# Supplementary Note: Successive Substitutions in a Minibinder Modelled against a DUF4440 Domain-Containing Protein

The target is a DUF4440 domain-containing protein from Alteromonadales.

Target sequence: MLKPLAILTFLLASPQGFAQIDVTIPKEHCLKAVDIVANKDLTLMKQIYMPIEASDAQYRAFIQEIHDWAFVKDYSGINEFTTKGVKIFEHAKTSDNDYIRGSAQRWGHDTEVWVYYSFHSTNRTTNAPATKGGFCQFALLNDTWYMINLLK

Starting binder, the first running best: MKVEYPPPYSEEEAKRLLRKLEEAGGEPLGEEAALLLYESIVSSQKAAEKEFEEFYNLDDEDFIIRA

Every structure and every effect below comes from a prediction model and its scoring of the interface; none has been tested by experiment.

## I64L

The first mutant carries I64L, in the strand near the binder's C-terminus. It ranks about level with the starting design, which remains the running best. I64 only grazes target V86 and I88, whereas L64 rests firmly against both. Elsewhere, binder F52 gains contact with target Y116, while binder Q45 loses its hydrogen bond to the backbone of target K152. The neutral result is plausibly a matter of similarity, since leucine and isoleucine are equally large and equally nonpolar.

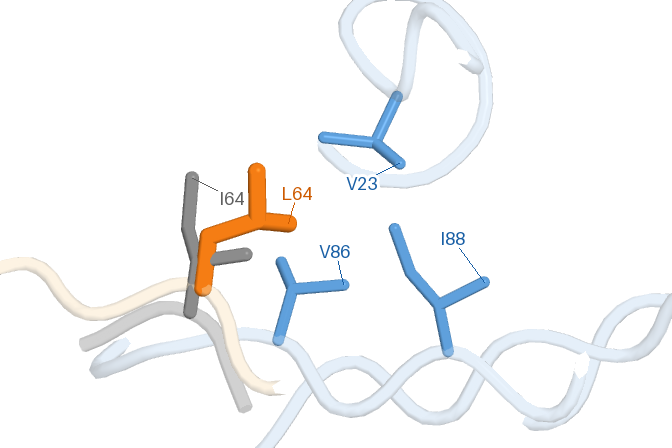
Close-up of I64L, with the old side chain in gray, the new one in orange and target residues V23, V86 and I88 in blue. Each close-up shows one of several predicted models, with close polar atoms joined by dashes; some don't hold up in repeat predictions, and the text doesn't count them.

## E4I + A24L + D59Y

This mutant combines E4I in the N-terminal loop, A24L in the first helix and D59Y in the loop after the second helix. It ranks lower than the running best, and the starting design is kept. In that design, E4 hydrogen-bonds to target Y75 and N123, lies against A130 and pairs through its backbone with T131 and G133. A24 makes only slight contact with target A57 and A61, and D59 has no lasting contact. The mutant's interface is not placed reliably, so its new contacts cannot be read. Isoleucine's lack of charge and polarity may cost the E4 site its hydrogen bonds, but the three substitutions are not separated.

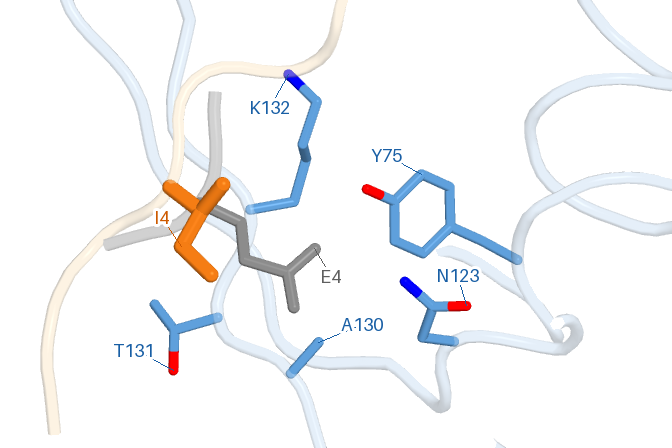
Close-up of E4I, with target residues Y75, N123, A130, T131 and K132.

## K20A

K20A shortens a side chain in the first helix. Computed binding goes down, and the starting design is again retained. K20 forms a salt bridge with target E65, although it also sits near the like-charged K73. The model gives no dependable placement for A20, so what replaces these contacts is unknown. Alanine carries no charge, so loss of the attraction to E65 is the likeliest reason for the drop; relief from K73 evidently does not make up for it.

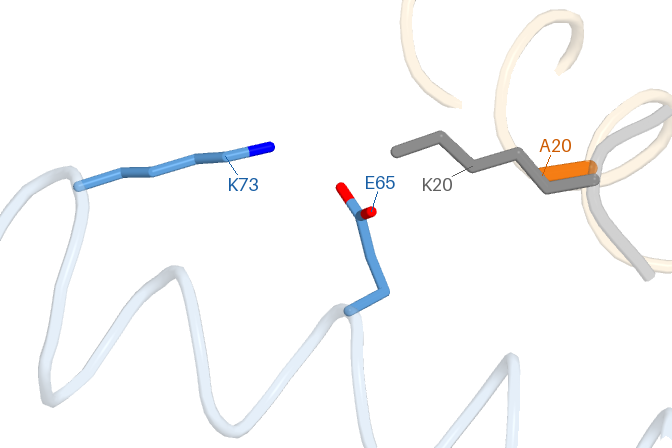
Close-up of K20A, with target residues E65 and K73.

## F55Y

F55Y adds a hydroxyl group to an aromatic residue late in the second helix. The mutant is on a par with the running best and is not carried forward. F55 lies against target K84 and Y116. Y55 keeps Y116, exchanges K84 for K87 and also hydrogen-bonds to K87. Nearby, binder Y56 reaches K84 and Y116, and binder M1 meets target P129. These added contacts bring no predicted gain; perhaps the site chiefly needs an aromatic ring, which both residues supply.

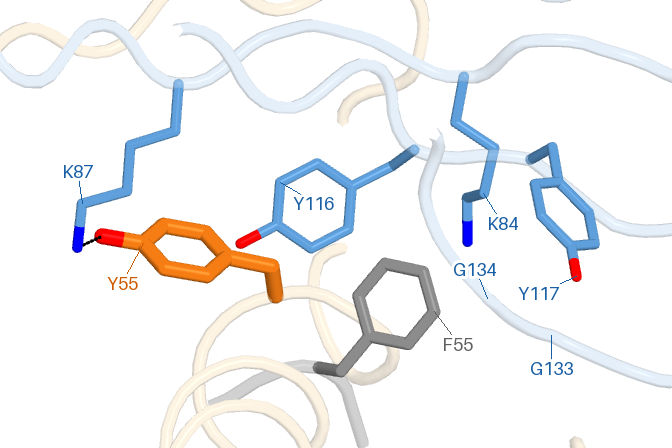
Close-up of F55Y, with target residues K84, K87, Y116, Y117, G133 and G134.

## A48E

A48E places a negative charge in the middle of the second helix. This mutant ranks higher and becomes the running best. The contacts do not explain why. A48 touches target F135, but E48 has no steady partner on the target. Around it, binder A47 moves from target Y99 to F135, F52 gains Y116 and Y56 gains K84, while L36 loses R106 and E51 loses W114. The exchange looks roughly even, so the gain is best taken as a computed result without a visible cause.

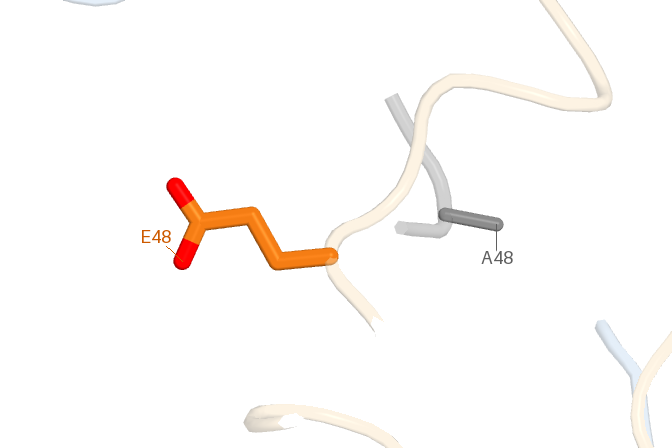
Close-up of A48E, with the old binder laid onto the new pose and no target residue close enough to be drawn.

## G25L

G25L puts a bulky side chain at the end of the first helix. The mutant ranks far lower, leaving the A48E design as the running best. G25 lies lightly against target S55, A57 and Q58, and the model cannot settle on a reliable position for L25. Glycine has no side chain, so the likely problem is size: leucine may need room that this close approach does not offer.

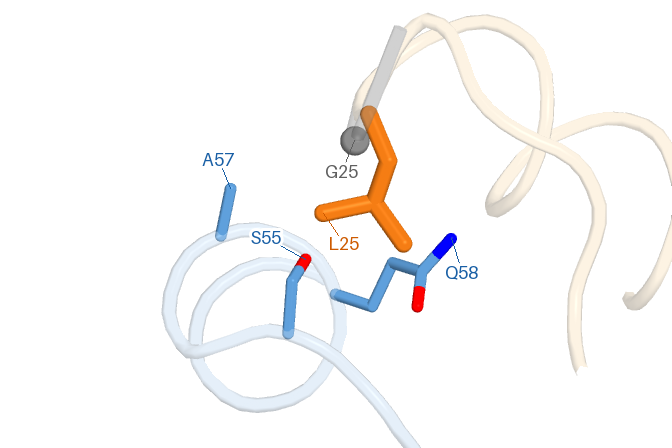
Close-up of G25L, with the mutant laid onto the earlier design's pose and target residues S55, A57 and Q58.

## Y5M + L36F + I41L

Three substitutions arrive together: Y5M in the N-terminal loop, and L36F and I41L in the second helix. Computed binding goes up by a large margin, and all three are carried forward in the new running best. The clearest local change is at position 36. L36 meets target I52 and W107; F36 keeps both and adds Y49, M50 and I148. Position 41 merely brushes F62 before and after, while M5 loses a faint contact with G133. Binder E32 also gains W107, S43 gains Y99 and S44 gains a hydrogen bond to Q137, against losses at A47, E51 and F52. The larger aromatic ring of F36 suits this mostly nonpolar pocket and may contribute, but no mutant isolates it.

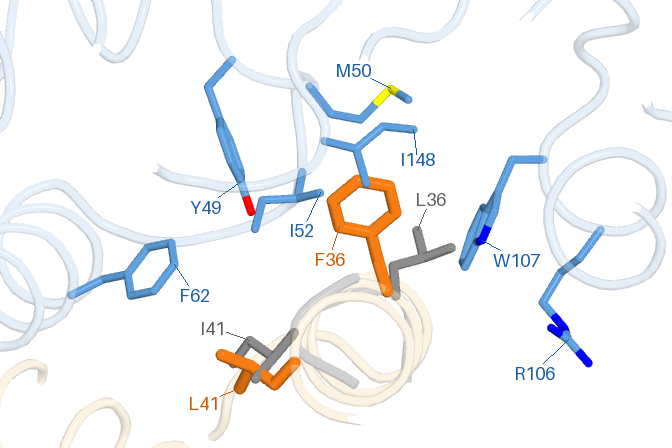
Close-up of L36F and I41L, with target residues Y49, M50, I52, F62, R106, W107 and I148.

## Y56F

Y56F removes a hydroxyl group near the end of the second helix. The mutant ranks about the same, so Y56 stays. In the running best, Y56 has only a marginal contact with target G133, and F56 has no steady one. Binder F63 also loses its packing against target K84, V86 and Y116, yet the ranking hardly moves. With so little contact at position 56 to begin with, a small change in polarity there may simply matter little.

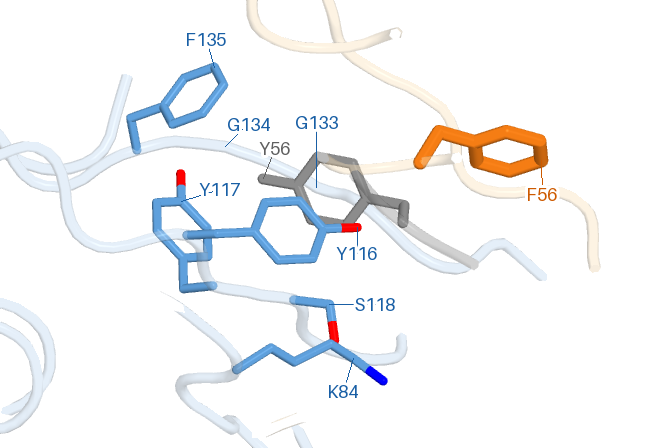
Close-up of Y56F, with target residues K84, Y116, Y117, S118, G133, G134 and F135.

## S43G

S43G strips the side chain from a position in the second helix. Its rank is essentially unchanged, and S43 is retained. S43 rests against target Y99, while G43 only skims it. Serine's side chain is small, so its removal probably gives up little.

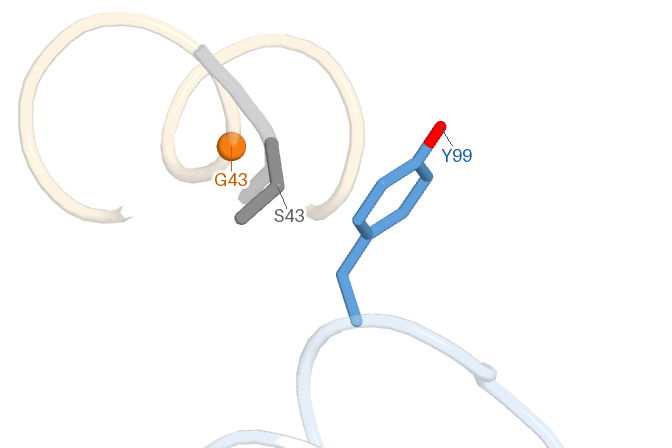
Close-up of S43G, with target residue Y99.

## P8L

P8L changes a residue in the N-terminal loop, just ahead of the first helix. The mutant ranks far lower and is set aside. Neither P8 nor L8 holds a steady contact with the target, so the site itself offers no explanation. Changes appear farther away: binder F36 and S40 gain contacts around target N149 and L150, while L17 loses F62, L21 loses Q58 and L29 loses A54. Those losses accompany the drop but do not establish its cause.

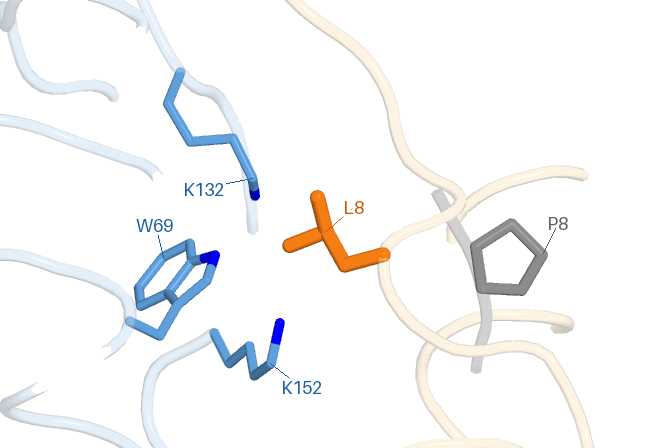
Close-up of P8L, with the old binder laid onto the new pose and target residues W69, K132 and K152.

## P6V

P6V lies two residues earlier in the same loop. Computed binding goes up, and V6 enters the running best. P6 touches only target K132. V6 keeps that contact, adds W69, Y117, G133 and K152, and pairs through its backbone with G133. Its neighbors shift too: E4 gives up Y75, N123 and A130 for a salt bridge with K132, and the backbone of M5 hydrogen-bonds to K132. Nonpolar valine likely benefits from its new contact with the aromatic residues W69 and Y117.

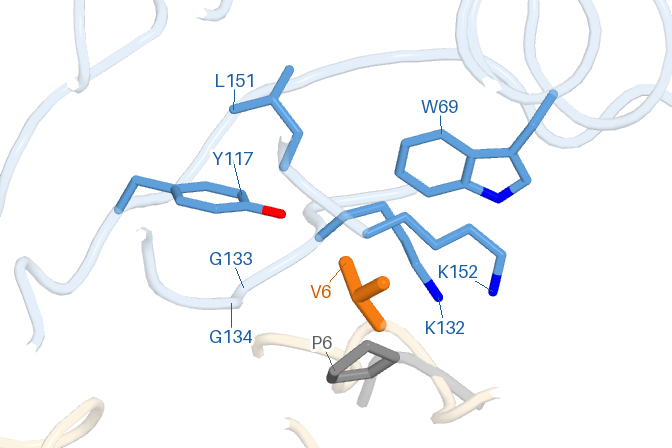
Close-up of P6V, with target residues W69, Y117, K132, G133, G134, L151 and K152.

## P8L in the V6 background

P8L is now placed beside V6. It again ranks far lower, and P8 is kept. This time L8 does find target contacts, with W69 and K152. Meanwhile E4 returns to Y75, N123 and A130, losing its salt bridge with K132, and the M5 backbone bond to K132 disappears. The added contact at position 8 therefore does not predict the outcome, and the contacts as a whole do not fully explain it.

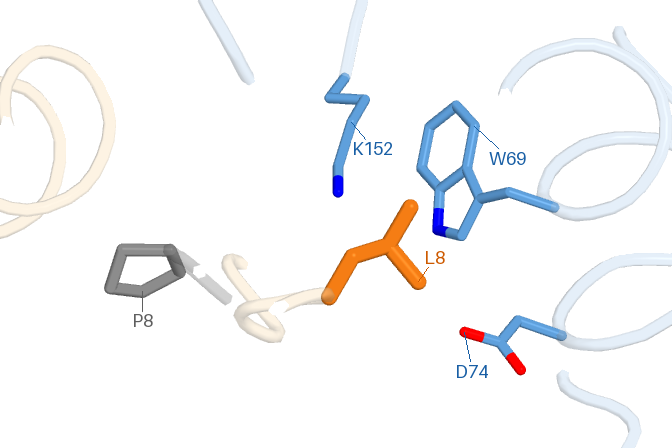
Close-up of P8L, with the old binder laid onto the new pose and target residues W69, D74 and K152.

## S44D

S44D introduces a negative charge in the second helix. The mutant falls far below the running best, which keeps S44. S44 lies against target F135 and hydrogen-bonds to Q137. D44 loses both and forms a salt bridge with R106 instead, while E4 and M5 again lose their bonds to K132. A charged group is probably a poor match for the nonpolar ring of F135, and the new salt bridge does not compensate in the prediction.

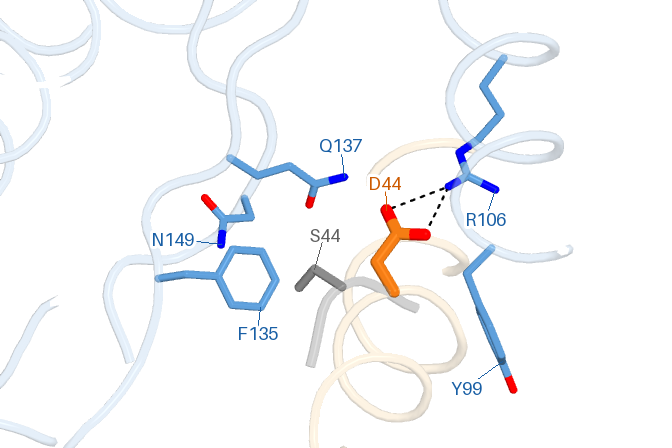
Close-up of S44D, with target residues Y99, R106, F135, Q137 and N149.

## S43G in the V6 background

S43G is also placed in the V6 design. The ranking is again nearly level, and S43 remains. As before, contact with target Y99 fades to a light touch. Here binder A47 gains Y99, and E48 gains W114 and a hydrogen bond to Y116. These gains may offset the small loss at position 43.

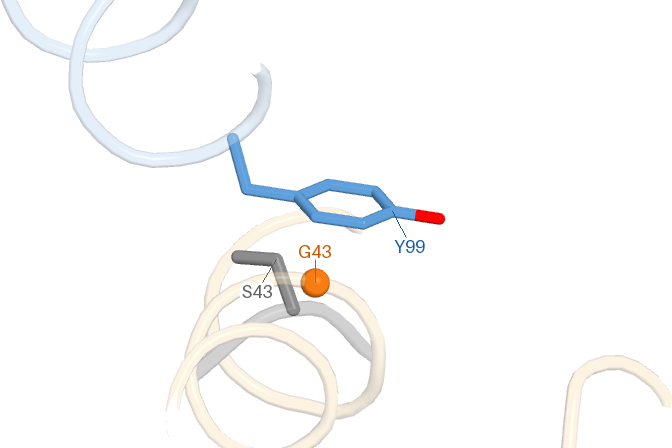
Close-up of S43G, with target residue Y99.

## L35R + S40L + F63T

This mutant joins L35R and S40L in the second helix with F63T in the C-terminal strand. It ranks far lower, and none of the three is carried forward. L35 covers target R106 and W107, but R35 has no steady contact. L40 packs against I148 in place of S40's hydrogen bond to that residue's backbone. T63 keeps backbone pairing with V86 but loses the pairing with K84 and the side-chain contacts with K84, G85, V86 and Y116. One plausible cost is the positive charge of R35 near R106, though the shares of the three substitutions cannot be told apart.

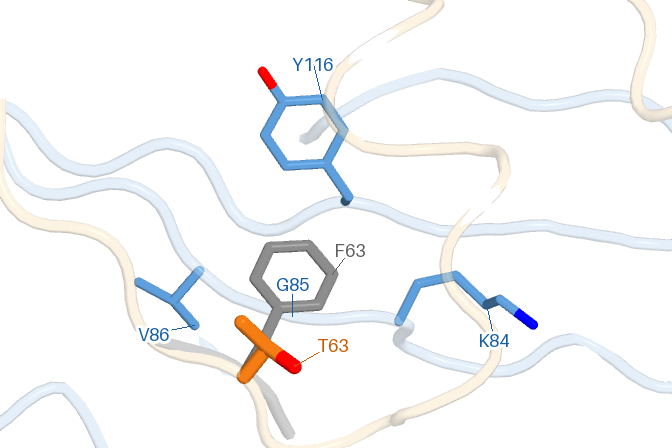
Close-up of F63T, with target residues K84, G85, V86 and Y116.

## L17W

L17W enlarges a nonpolar residue in the first helix. Computed binding goes down sharply, so L17 is retained. L17 sits against target F62 and E65. W17 keeps E65 and reaches L150 but loses F62, and E4 and M5 again let go of K132. Tryptophan's greater size may be too much for the space beside F62.

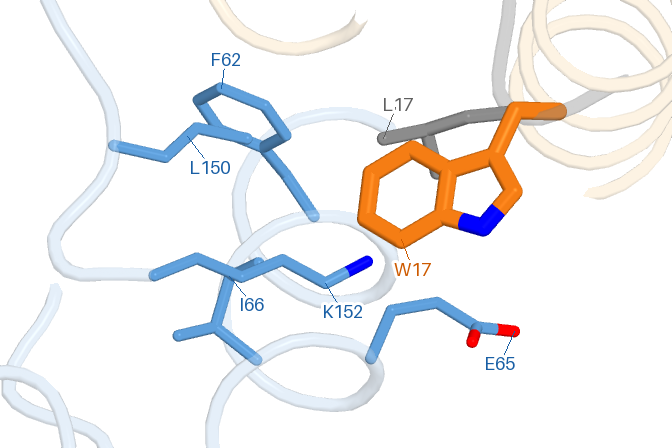
Close-up of L17W, with target residues F62, E65, I66, L150 and K152.

## E61P

E61P alters the loop leading into the C-terminal strand. The mutant ranks far lower, leaving the V6 design in place. E61 has a slight contact with target K84; P61 has equally slight ones with K27, T83, K84 and G85. The neighboring F63 loses its backbone pairing with K84 and its packing on K84 and G85. Proline also lacks the negative charge that glutamate offers near K84, which may add to the cost.

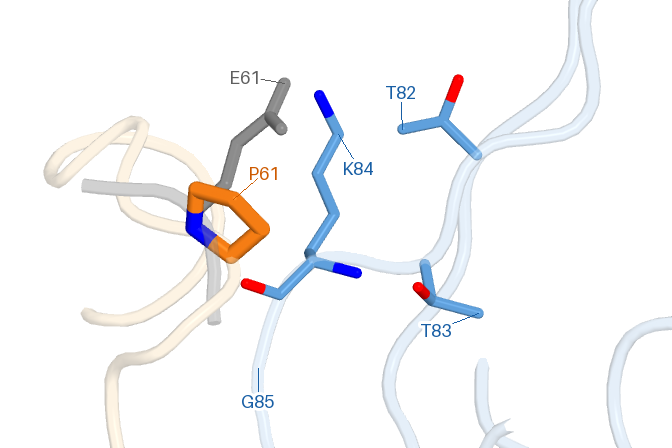
Close-up of E61P, with target residues T82, T83, K84 and G85.

## Final design

The overall best is the P6V mutant, which carries Y5M, P6V, L36F, I41L and A48E relative to the start. It ranks far higher than the starting design.

Final binder: MKVEMVPPYSEEEAKRLLRKLEEAGGEPLGEEAALFLYESLVSSQKAEEKEFEEFYNLDDEDFIIRA

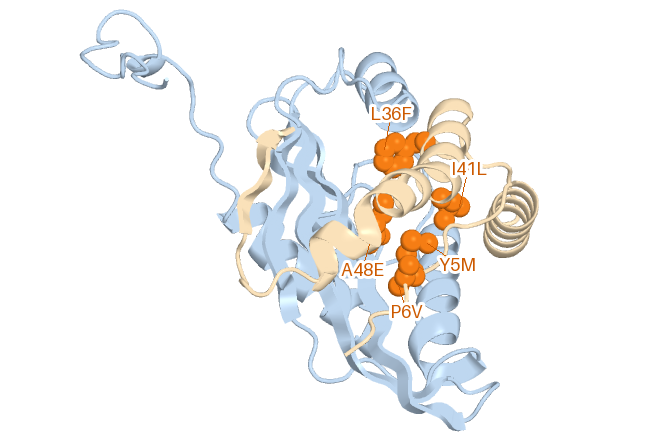
The whole final complex, with the target in pale blue, the binder in pale orange and the side chains that differ from the start as orange spheres.

## What this target wants from a binder

The predictions favor a nonpolar face on the second helix, where binder L35, F36 and L37 cover target Y49, I52, F62 and W107. An aromatic residue at position 36 is promising, though its benefit was never separated from Y5M and I41L. In the N-terminal loop, valine at position 6 is favored on its own evidence, while leucine at position 8 is strongly disfavored in both backgrounds.

On the first helix, the predictions favor a positive charge at K20 facing target E65, a leucine rather than a tryptophan at position 17, and no leucine side chain at G25. At position 44, small, polar serine is preferred to aspartate beside F135 and Q137. E48 is favored without a clear contact to explain it.

In the C-terminal strand, F63 and its backbone pairing with target K84 and V86 look worth preserving, though F63T was tried only in company. Proline at position 61 is best avoided. Positions 43, 55, 56 and 64 tolerate the close substitutions tried there, so they promise less from similar changes. More contacts alone are no guarantee of a higher rank, as L8 and W17 show.